The target was a bacterial cold-shock protein: MSKGTVKWFNNQKGYGFICDEEGNDLFVHYSGIVSEMEYKTLKEGAEVEYEVSEGDKGPQAVNVKAV

The starting binder was an antibody Fv, numbered sequentially along each chain: VH: EVKLEESGGGLVQPGGSMKLSCVASGFTFRSSIINWVRQSPEKGLEWVAEILVSSLGSGTHYAESVKGRFTISRDDSKSSVYLQMNNLRPEDTGIYYCTRLKDGYIDYWGQGTLVTVSA VL: DIVLTQSPASLAVSLGQRATISCRASESVYDNERDWLNWFQQKPGQPPKLLIYSGSNLASGVPARFSGSGSGTDFSLNIHPMEEDDIAMYFCQQDVGLEDTFGGGTKLEIK

In silico complex, binder last:
Amino acid sequence: MSKGTVKWFNNQKGYGFICDEEGNDLFVHYSGIVSEMEYKTLKEGAEVEYEVSEGDKGPQAVNVKAV
Amino acid sequence: EVKLEESGGGLVQPGGSMKLSCVASGFTFRSSIINWVRQSPEKGLEWVAEILVSSLGSGTHYAESVKGRFTISRDDSKSSVYLQMNNLRPEDTGIYYCTRLKDGYIDYWGQGTLVTVSA
Amino acid sequence: DIVLTQSPASLAVSLGQRATISCRASESVYDNERDWLNWFQQKPGQPPKLLIYSGSNLASGVPARFSGSGSGTDFSLNIHPMEEDDIAMYFCQQDVGLEDTFGGGTKLEIK
């Protein structure tokens, strides 16, 4: 599990970015958010834990949850 | 020191094709969302297309007026975004800007490249 | 699409006075504790330049005489005191959804 901070998230677009501990931006899609609420969202500035999913096209955050 | 430099514009006949390029420097390109926005006297500023980061689940989005005719693409190794424009119409005439989305808003516009679609 | 209506279309202001430009959205641009409304300045022959982001935040390098206010559907751009360097077109823009839209612009001149 990696740690980072939510830079921004737009609920209507369904995506946003996390800043990792090294200051790099990491893309997050709403489907990668773990939440008990019906709407999956992230608050700007929130601390999160997440996993990096790597593919042919580069990394994104998955299993993202607020801590 | 952020730079976005568009090129490839010019005069083209209706029904023709044209490919625009945007070369970026001064920031981490592969983690940036890039848009094309055009400007004409008749319609003002119009968003055209968006390309997300290259990760799985990223994608492209198009204005309804260009869907099926325009294709946005990126090459992170060249820090470049492209706009392939097919079946061009006079209504596509305008200055085309490459823009960077940072922190959820457009924070930088390139110089623009003029596209004129006229017989 | 969310329609942004700017007023006035053209405004002339004496040097040192206050210029106020309005932007009204056809529906709310609020999402996730942020107003997704921005202001841009465009001088002749140049691309637009960011002035204000997220309703009221001053972009880096922009003089403090620029300010933004409002929320939801009603927003304003203020310039005080007016300077010659501020002669330009001004646009509001929303990016709350997948399809961005822009206001029609306001031409700002010296009276």

All structures and binding outcomes described here were predicted by a model rather than measured.

## Trial 1: Heavy-chain Ile33→Phe + light-chain Arg34→Ser

In the starting design, which served as the first baseline, heavy-chain Ile33 rested against target Tyr15 and Phe17, while light-chain Arg34 formed a salt bridge with target Glu44. With both mutated, computed binding went down sharply. The model could not place the binder with confidence, so there were no reliable new contacts to interpret. Crowding by the larger ring, loss of the charge pair, or both may have been responsible.

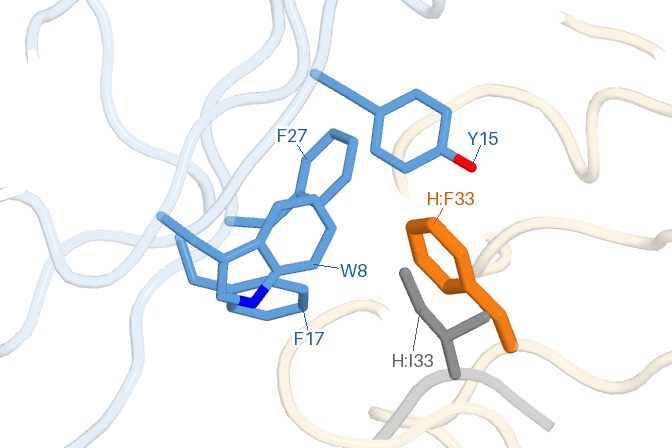
Heavy-chain Ile33→Phe is shown with the old side chain gray, the new one orange, and target Trp8, Tyr15, Phe17 and Phe27 blue. Throughout, dashed lines are the polar contacts of just the one model drawn; the discussion ignores those that don't recur across predictions.

## Trial 2: Light-chain Asn32→Trp

Asn32, in CDR-L1, hydrogen-bonded to the target backbone at Phe9 and Leu42 and touched target Asn11. Tryptophan was predicted to weaken binding greatly. It lay against target Leu42 and Lys43 and kept the Leu42 bond, but the Phe9 bond disappeared, as did packing between light-chain Trp36 and target Trp8. The bulky indole probably disturbed a site suited to a small amide.

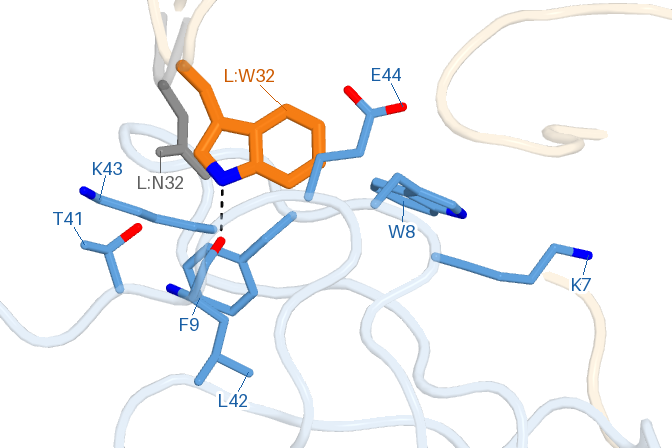
Light-chain Asn32→Trp is shown near target Phe9, Leu42 and Lys43.

## Trial 3: Heavy-chain Leu56→Phe

Leu56, in CDR-H2, used its backbone to hydrogen-bond to target Gln60. Computed binding went up with phenylalanine, and the mutation joined the baseline. The ring packed against target Phe27 and His29, while neighbouring heavy-chain Ser55 gained hydrogen bonds to target Pro59 and Gln60. A flat aromatic side chain likely covered the target's exposed rings better than branched leucine could.

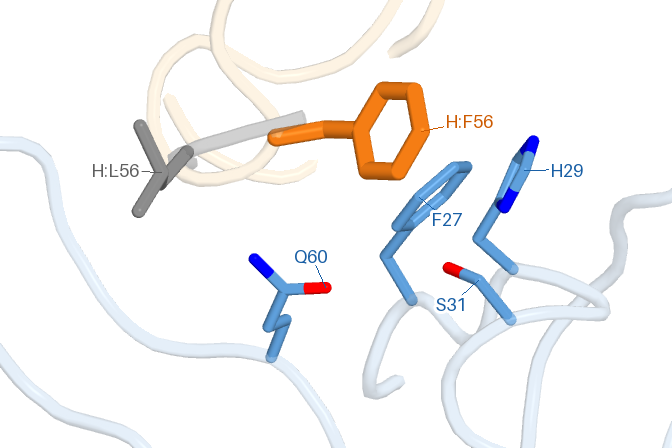
Heavy-chain Leu56→Phe appears with target Phe27, His29 and Gln60.

## Trial 4: Light-chain Trp36→Gln

Trp36, in CDR-L1, lay across target Trp8, Phe9 and Asn10. Replacing it left computed binding about the same, and the baseline kept tryptophan. Glutamine only grazed target Asn10, and the salt bridge from light-chain Glu33 to target Lys43 was lost. New contacts from light-chain Asn32 to target Lys43 and Glu44 may have compensated.

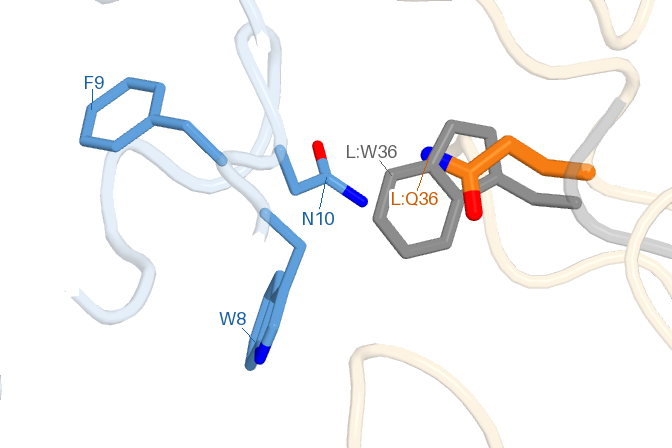
Light-chain Trp36→Gln is drawn beside target Trp8, Phe9 and Asn10.

## Trial 5: Light-chain Asp95→Asn + Val96→Gln

Both original CDR-L3 residues hydrogen-bonded through their backbones to target Asn10. Together, the mutations were predicted to stabilize the complex, and both were carried forward. The Asn10 bonds persisted, Asn95 added a backbone bond to target Lys13, and Gln96 packed against target Gln12. Neutral amides may have fitted this polar target loop better, although neither mutation could be credited alone.

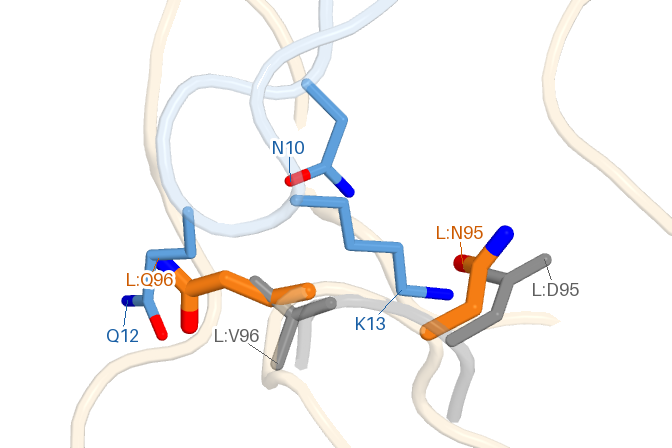
Light-chain Asp95→Asn + Val96→Gln is shown with target Asn10, Gln12 and Lys13.

## Trial 6: Heavy-chain Glu50→Phe + Ser55→His

In CDR-H2, Glu50 hydrogen-bonded to and touched target Tyr15. Ser55 nestled against target Gly58 and Pro59, bonding to target Lys57, Pro59 and Gln60. The double mutant was less likely to bind, by the model, and was dropped. Phe50 packed against target Lys13 and Tyr15, and His55 lay along the same loop as serine, but of those hydrogen bonds only the Pro59 bond survived. Added packing apparently did not repay the lost polar contacts.

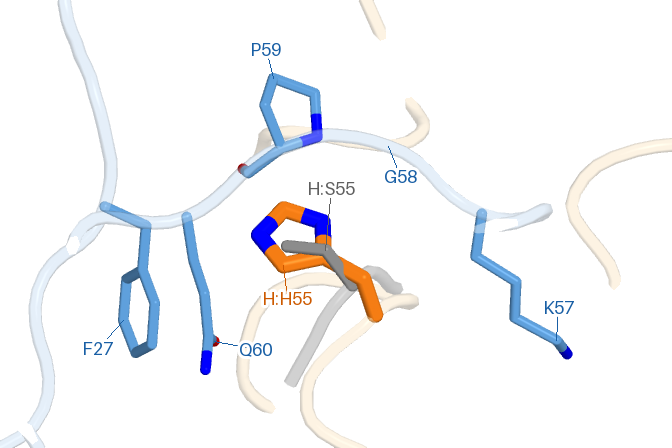
Heavy-chain Ser55→His appears beside target Lys57, Gly58, Pro59 and Gln60.

## Trial 7: Heavy-chain Gly104→Asn

Gly104, in CDR-H3, made only glancing contact with target Trp8. Asparagine was predicted to destabilize the complex, so glycine stayed. The new residue packed against Trp8, but heavy-chain Leu101 lost its contact with that ring. Trading a hydrophobic partner for a polar one may have been unfavourable, or the loop may have needed glycine's conformational freedom.

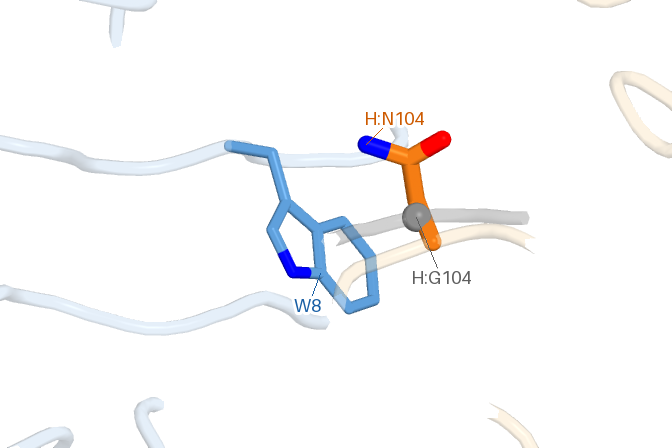
Heavy-chain Gly104→Asn is drawn with target Trp8.

## Trial 8: Light-chain Gln96→Val + Leu98→Phe

Gln96 touched target Gln12 and bonded through its backbone to target Asn10, whereas Leu98, also in CDR-L3, only brushed target Gln12 and Lys13. Computed binding went down, and neither mutation was kept. Valine preserved the backbone bond but lost the Gln12 packing, and phenylalanine hardly reached the target. This suggested that the glutamine side chain contributed, though a penalty from Phe98 remained possible.

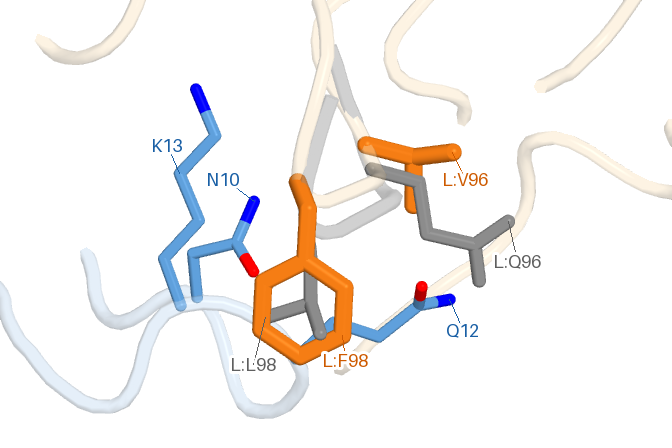
Light-chain Gln96→Val + Leu98→Phe is shown near target Asn10, Gln12 and Lys13.

## Trial 9: Light-chain Asn32→Asp + Asn95→Thr

In this baseline, Asn32 bonded to the target backbone at Phe9, Leu42 and Glu44, and the backbone of Asn95 bonded to target Asn10 and Lys13. The pair was predicted to weaken binding and was set aside. Thr95 retained its bonds, but Asp32 lost those to Phe9 and Leu42. Unlike asparagine, a charged aspartate side chain cannot donate hydrogen bonds to backbone carbonyls, which plausibly contributed.

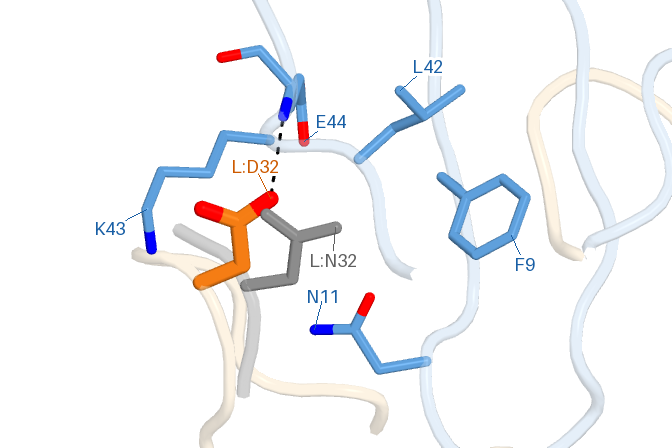
Light-chain Asn32→Asp appears with target Phe9, Leu42, Lys43 and Glu44.

## Trial 10: Heavy-chain Ser55→Asn

Ser55 followed the target segment from Lys57 to Gln60, pairing backbone to backbone with Lys57. With asparagine, computed binding was essentially unchanged, and serine remained. Asn55 bonded instead to the backbone of target Ser53 and Gly58 and leaned on target Lys57 and Gly58. One hydrogen-bond arrangement seemed to substitute for another.

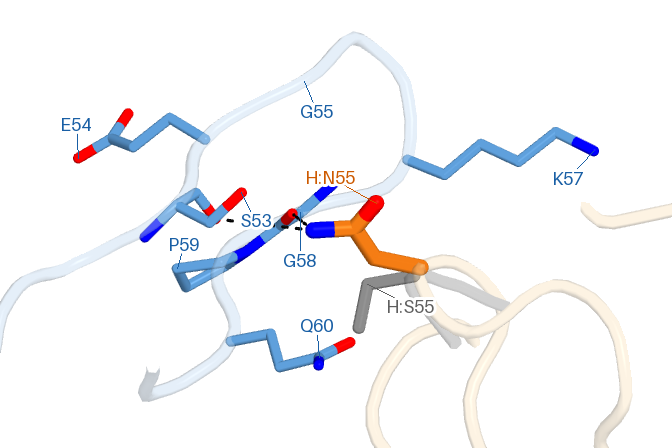
Heavy-chain Ser55→Asn is drawn near target Ser53, Lys57 and Gly58.

## Trial 11: Light-chain Leu98→Arg

Leu98 sat at the fringe of the interface, just reaching target Gln12 and Lys13. The mutant was about as likely to bind as the baseline, by the model, and was not adopted. Arginine packed against Lys13, which also brought positive charges together. The extra contact and the repulsion may have cancelled.

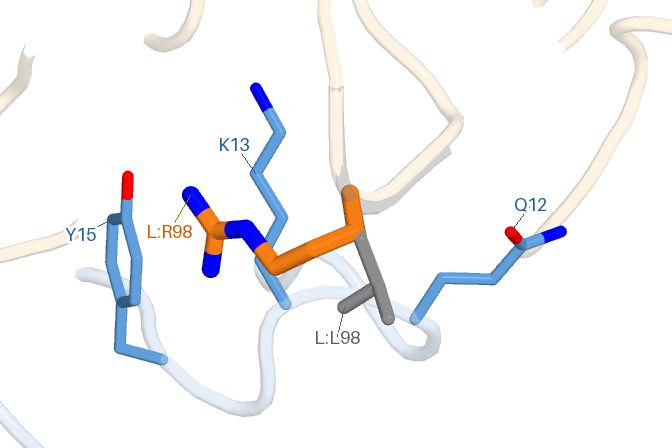
Light-chain Leu98→Arg is shown with target Gln12, Lys13 and Tyr15.

## Trial 12: Heavy-chain Ser55→Glu + light-chain Asn95→Asp

Ser55 hydrogen-bonded to target Lys57, Pro59 and Gln60, and Asn95 to target Asn10 and Lys13. Making both acidic was predicted to destabilize the complex, and the baseline stood. Glu55 lost the Lys57 and Pro59 bonds, while Asp95 kept its backbone bonds. Elsewhere, some packing against target Trp8 and Phe17 was lost. Glutamate may have been too long for serine's site, but its effect was not separated from that of Asp95.

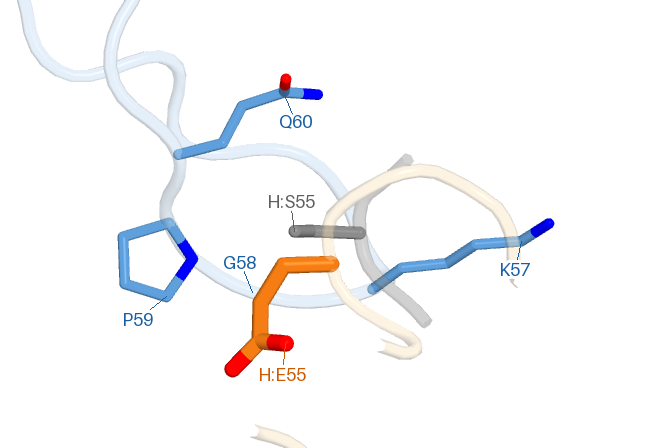
Heavy-chain Ser55→Glu appears alongside target Lys57, Gly58, Pro59 and Gln60.

## Trial 13: Heavy-chain Ser54→Thr + Phe56→Leu

In CDR-H2, Ser54 skimmed target Lys57, and Phe56 rested against target Phe27 and His29. Computed binding went down, so the pair was discarded. Threonine packed against Lys57, but leucine reached neither ring, and heavy-chain Ser55 lost its bond to target Gln60. Given trial 3, removal of the aromatic contact was the likelier cause.

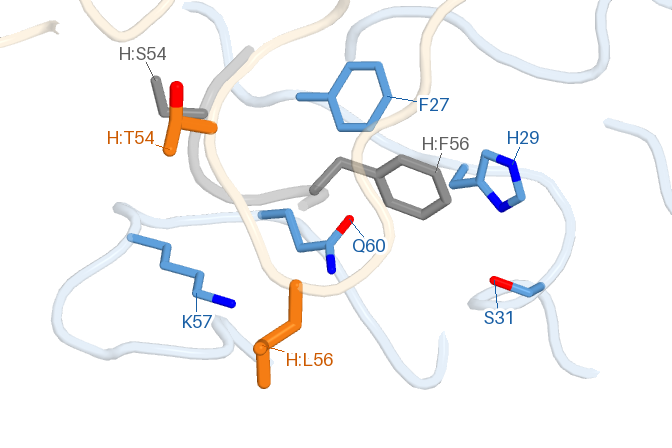
Heavy-chain Ser54→Thr + Phe56→Leu is drawn with target Phe27, His29, Lys57 and Gln60.

## Trial 14: Heavy-chain Ser31→Ile + light-chain Asn32→Lys

Heavy-chain Ser31, in CDR-H1, scarcely met target Phe17, while light-chain Asn32 held the target backbone at Phe9, Leu42 and Glu44. By the model, this variant was less likely to bind, and it was not retained. Isoleucine stayed peripheral, and lysine exchanged the backbone bonds for a hydrogen bond to target Thr41. The long, flexible lysine probably could not reproduce asparagine's geometry, though isoleucine may also have carried a cost.

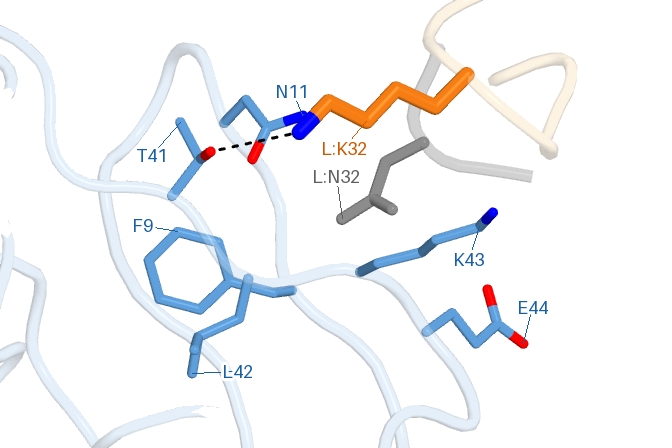
Light-chain Asn32→Lys is shown near target Phe9, Thr41, Leu42 and Glu44.

## Trial 15: Heavy-chain Gly104→Phe + light-chain Asp100→Ser

Gly104 lay at the edge of target Trp8, and Asp100, in CDR-L3, formed a salt bridge with target Lys13. Computed binding went down steeply, leaving the baseline in place. Phe104 took over from heavy-chain Leu101 against Trp8, echoing trial 7, and Ser100 made no lasting target contact. The displaced leucine and the missing salt bridge may both have contributed.

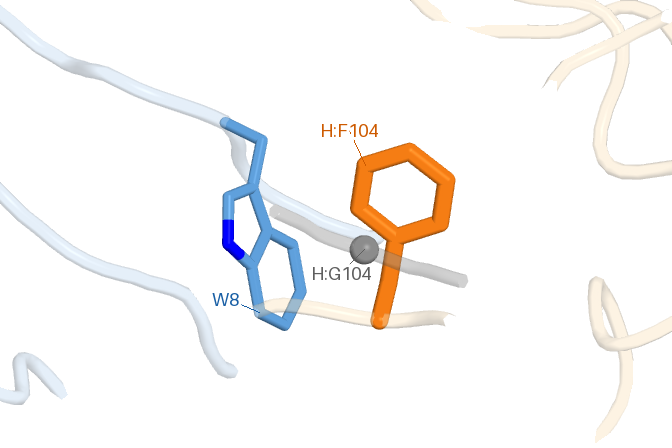
Heavy-chain Gly104→Phe appears beside target Trp8.

## Trial 16: Heavy-chain Phe56→Gln + light-chain Asn32→Gln

Phe56 covered target Phe27 and His29, and Asn32 bonded to the target backbone at Phe9, Leu42 and Glu44. The glutamines were predicted to weaken binding and were not kept. Gln56 found no stable partner, and adjacent heavy-chain Ser55 lost much of its hold. Gln32 gained bonds to target Asn11 and Thr41 but lost the Phe9 bond. The new polar contacts apparently could not offset the losses at these sites.

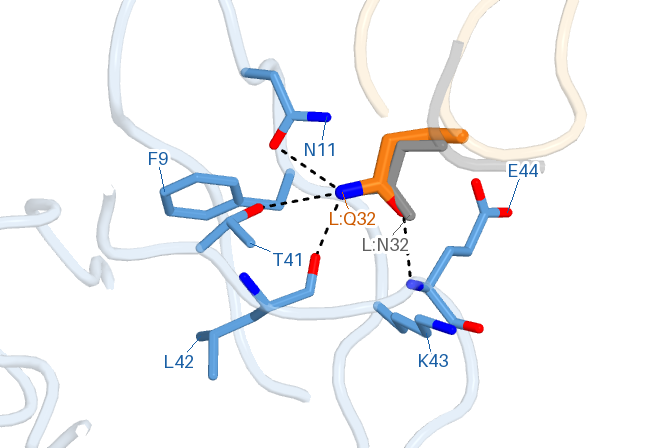
Light-chain Asn32→Gln is drawn with target Phe9, Asn11, Thr41, Leu42 and Glu44.

## Trial 17: Light-chain Gly97→Leu

Gly97, in CDR-L3, made marginal contact with target Gln12 and Lys13. Computed binding held roughly steady, and the baseline kept glycine. Leucine packed against Gln12, and light-chain Leu98 settled against Lys13. There seemed to be room for a side chain here, but little reward for hydrophobic contact with these flexible polar residues.

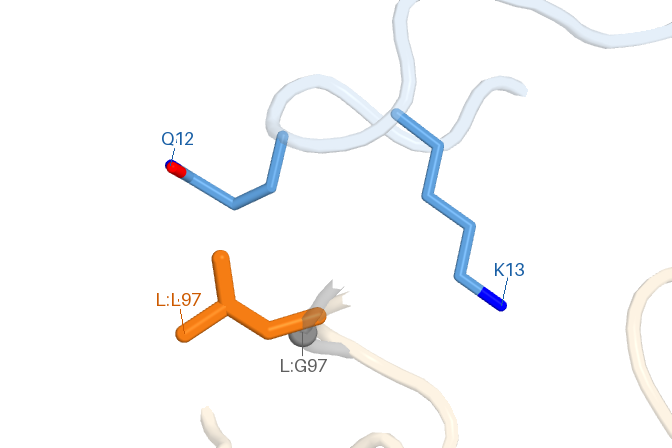
Light-chain Gly97→Leu is shown beside target Gln12 and Lys13.

## The resulting design

The best design carried heavy-chain Leu56→Phe and light-chain Asp95→Asn + Val96→Gln. It was far more likely to bind than the starting design, by the model, and its interface was predicted with confidence.

Its sequence was: VH: EVKLEESGGGLVQPGGSMKLSCVASGFTFRSSIINWVRQSPEKGLEWVAEILVSSFGSGTHYAESVKGRFTISRDDSKSSVYLQMNNLRPEDTGIYYCTRLKDGYIDYWGQGTLVTVSA VL: DIVLTQSPASLAVSLGQRATISCRASESVYDNERDWLNWFQQKPGQPPKLLIYSGSNLASGVPARFSGSGSGTDFSLNIHPMEEDDIAMYFCQQNQGLEDTFGGGTKLEIK

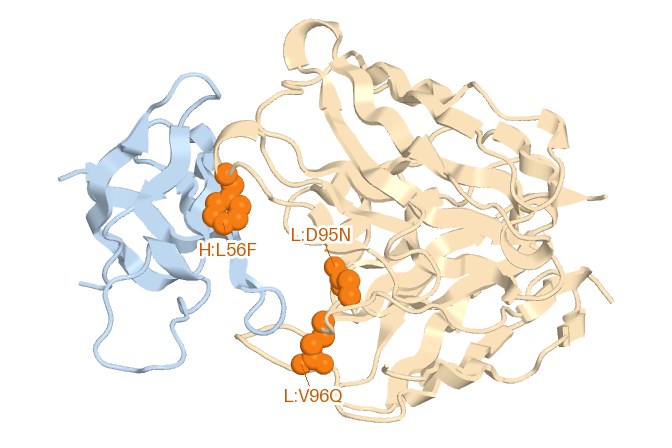
The whole final complex is shown with the target pale blue, the binder pale orange, and side chains that differ from the start as orange spheres.

## What the predictions favoured

Against the target's aromatic surface, the predictions favoured well-fitted hydrophobic side chains. The clearest case was phenylalanine at heavy-chain position 56, facing target Phe27 and His29. Heavy-chain Ile33, Leu52 and Val53 together covered target Tyr15, Phe17 and Phe27. Heavy-chain Leu101 and light-chain Trp36 met target Trp8, although glutamine was tolerated in place of Trp36.

Along the target's loops, the model favoured neutral hydrogen-bonding residues: asparagine at light-chain position 32, serine or asparagine at heavy-chain position 55, and light-chain Asn95 with Gln96. Heavy-chain Glu50 bonded to target Tyr15. Salt bridges joined heavy-chain Asp103 to target Lys7, and light-chain Glu33, Arg34 and Asp100 to target Lys43, Glu44 and Lys13, respectively, though none was tested alone.

The predictions argued against replacing light-chain Asn32 or adding a side chain at heavy-chain Gly104. Less directly, through paired mutations, they also disfavoured removing salt bridges, enlarging heavy-chain Ile33, or putting histidine or glutamate at heavy-chain position 55. Extra bulk at light-chain positions 97 and 98 brought no predicted gain. Overall, computed binding went up when new contacts were added while the surrounding packing and hydrogen bonds stayed largely intact.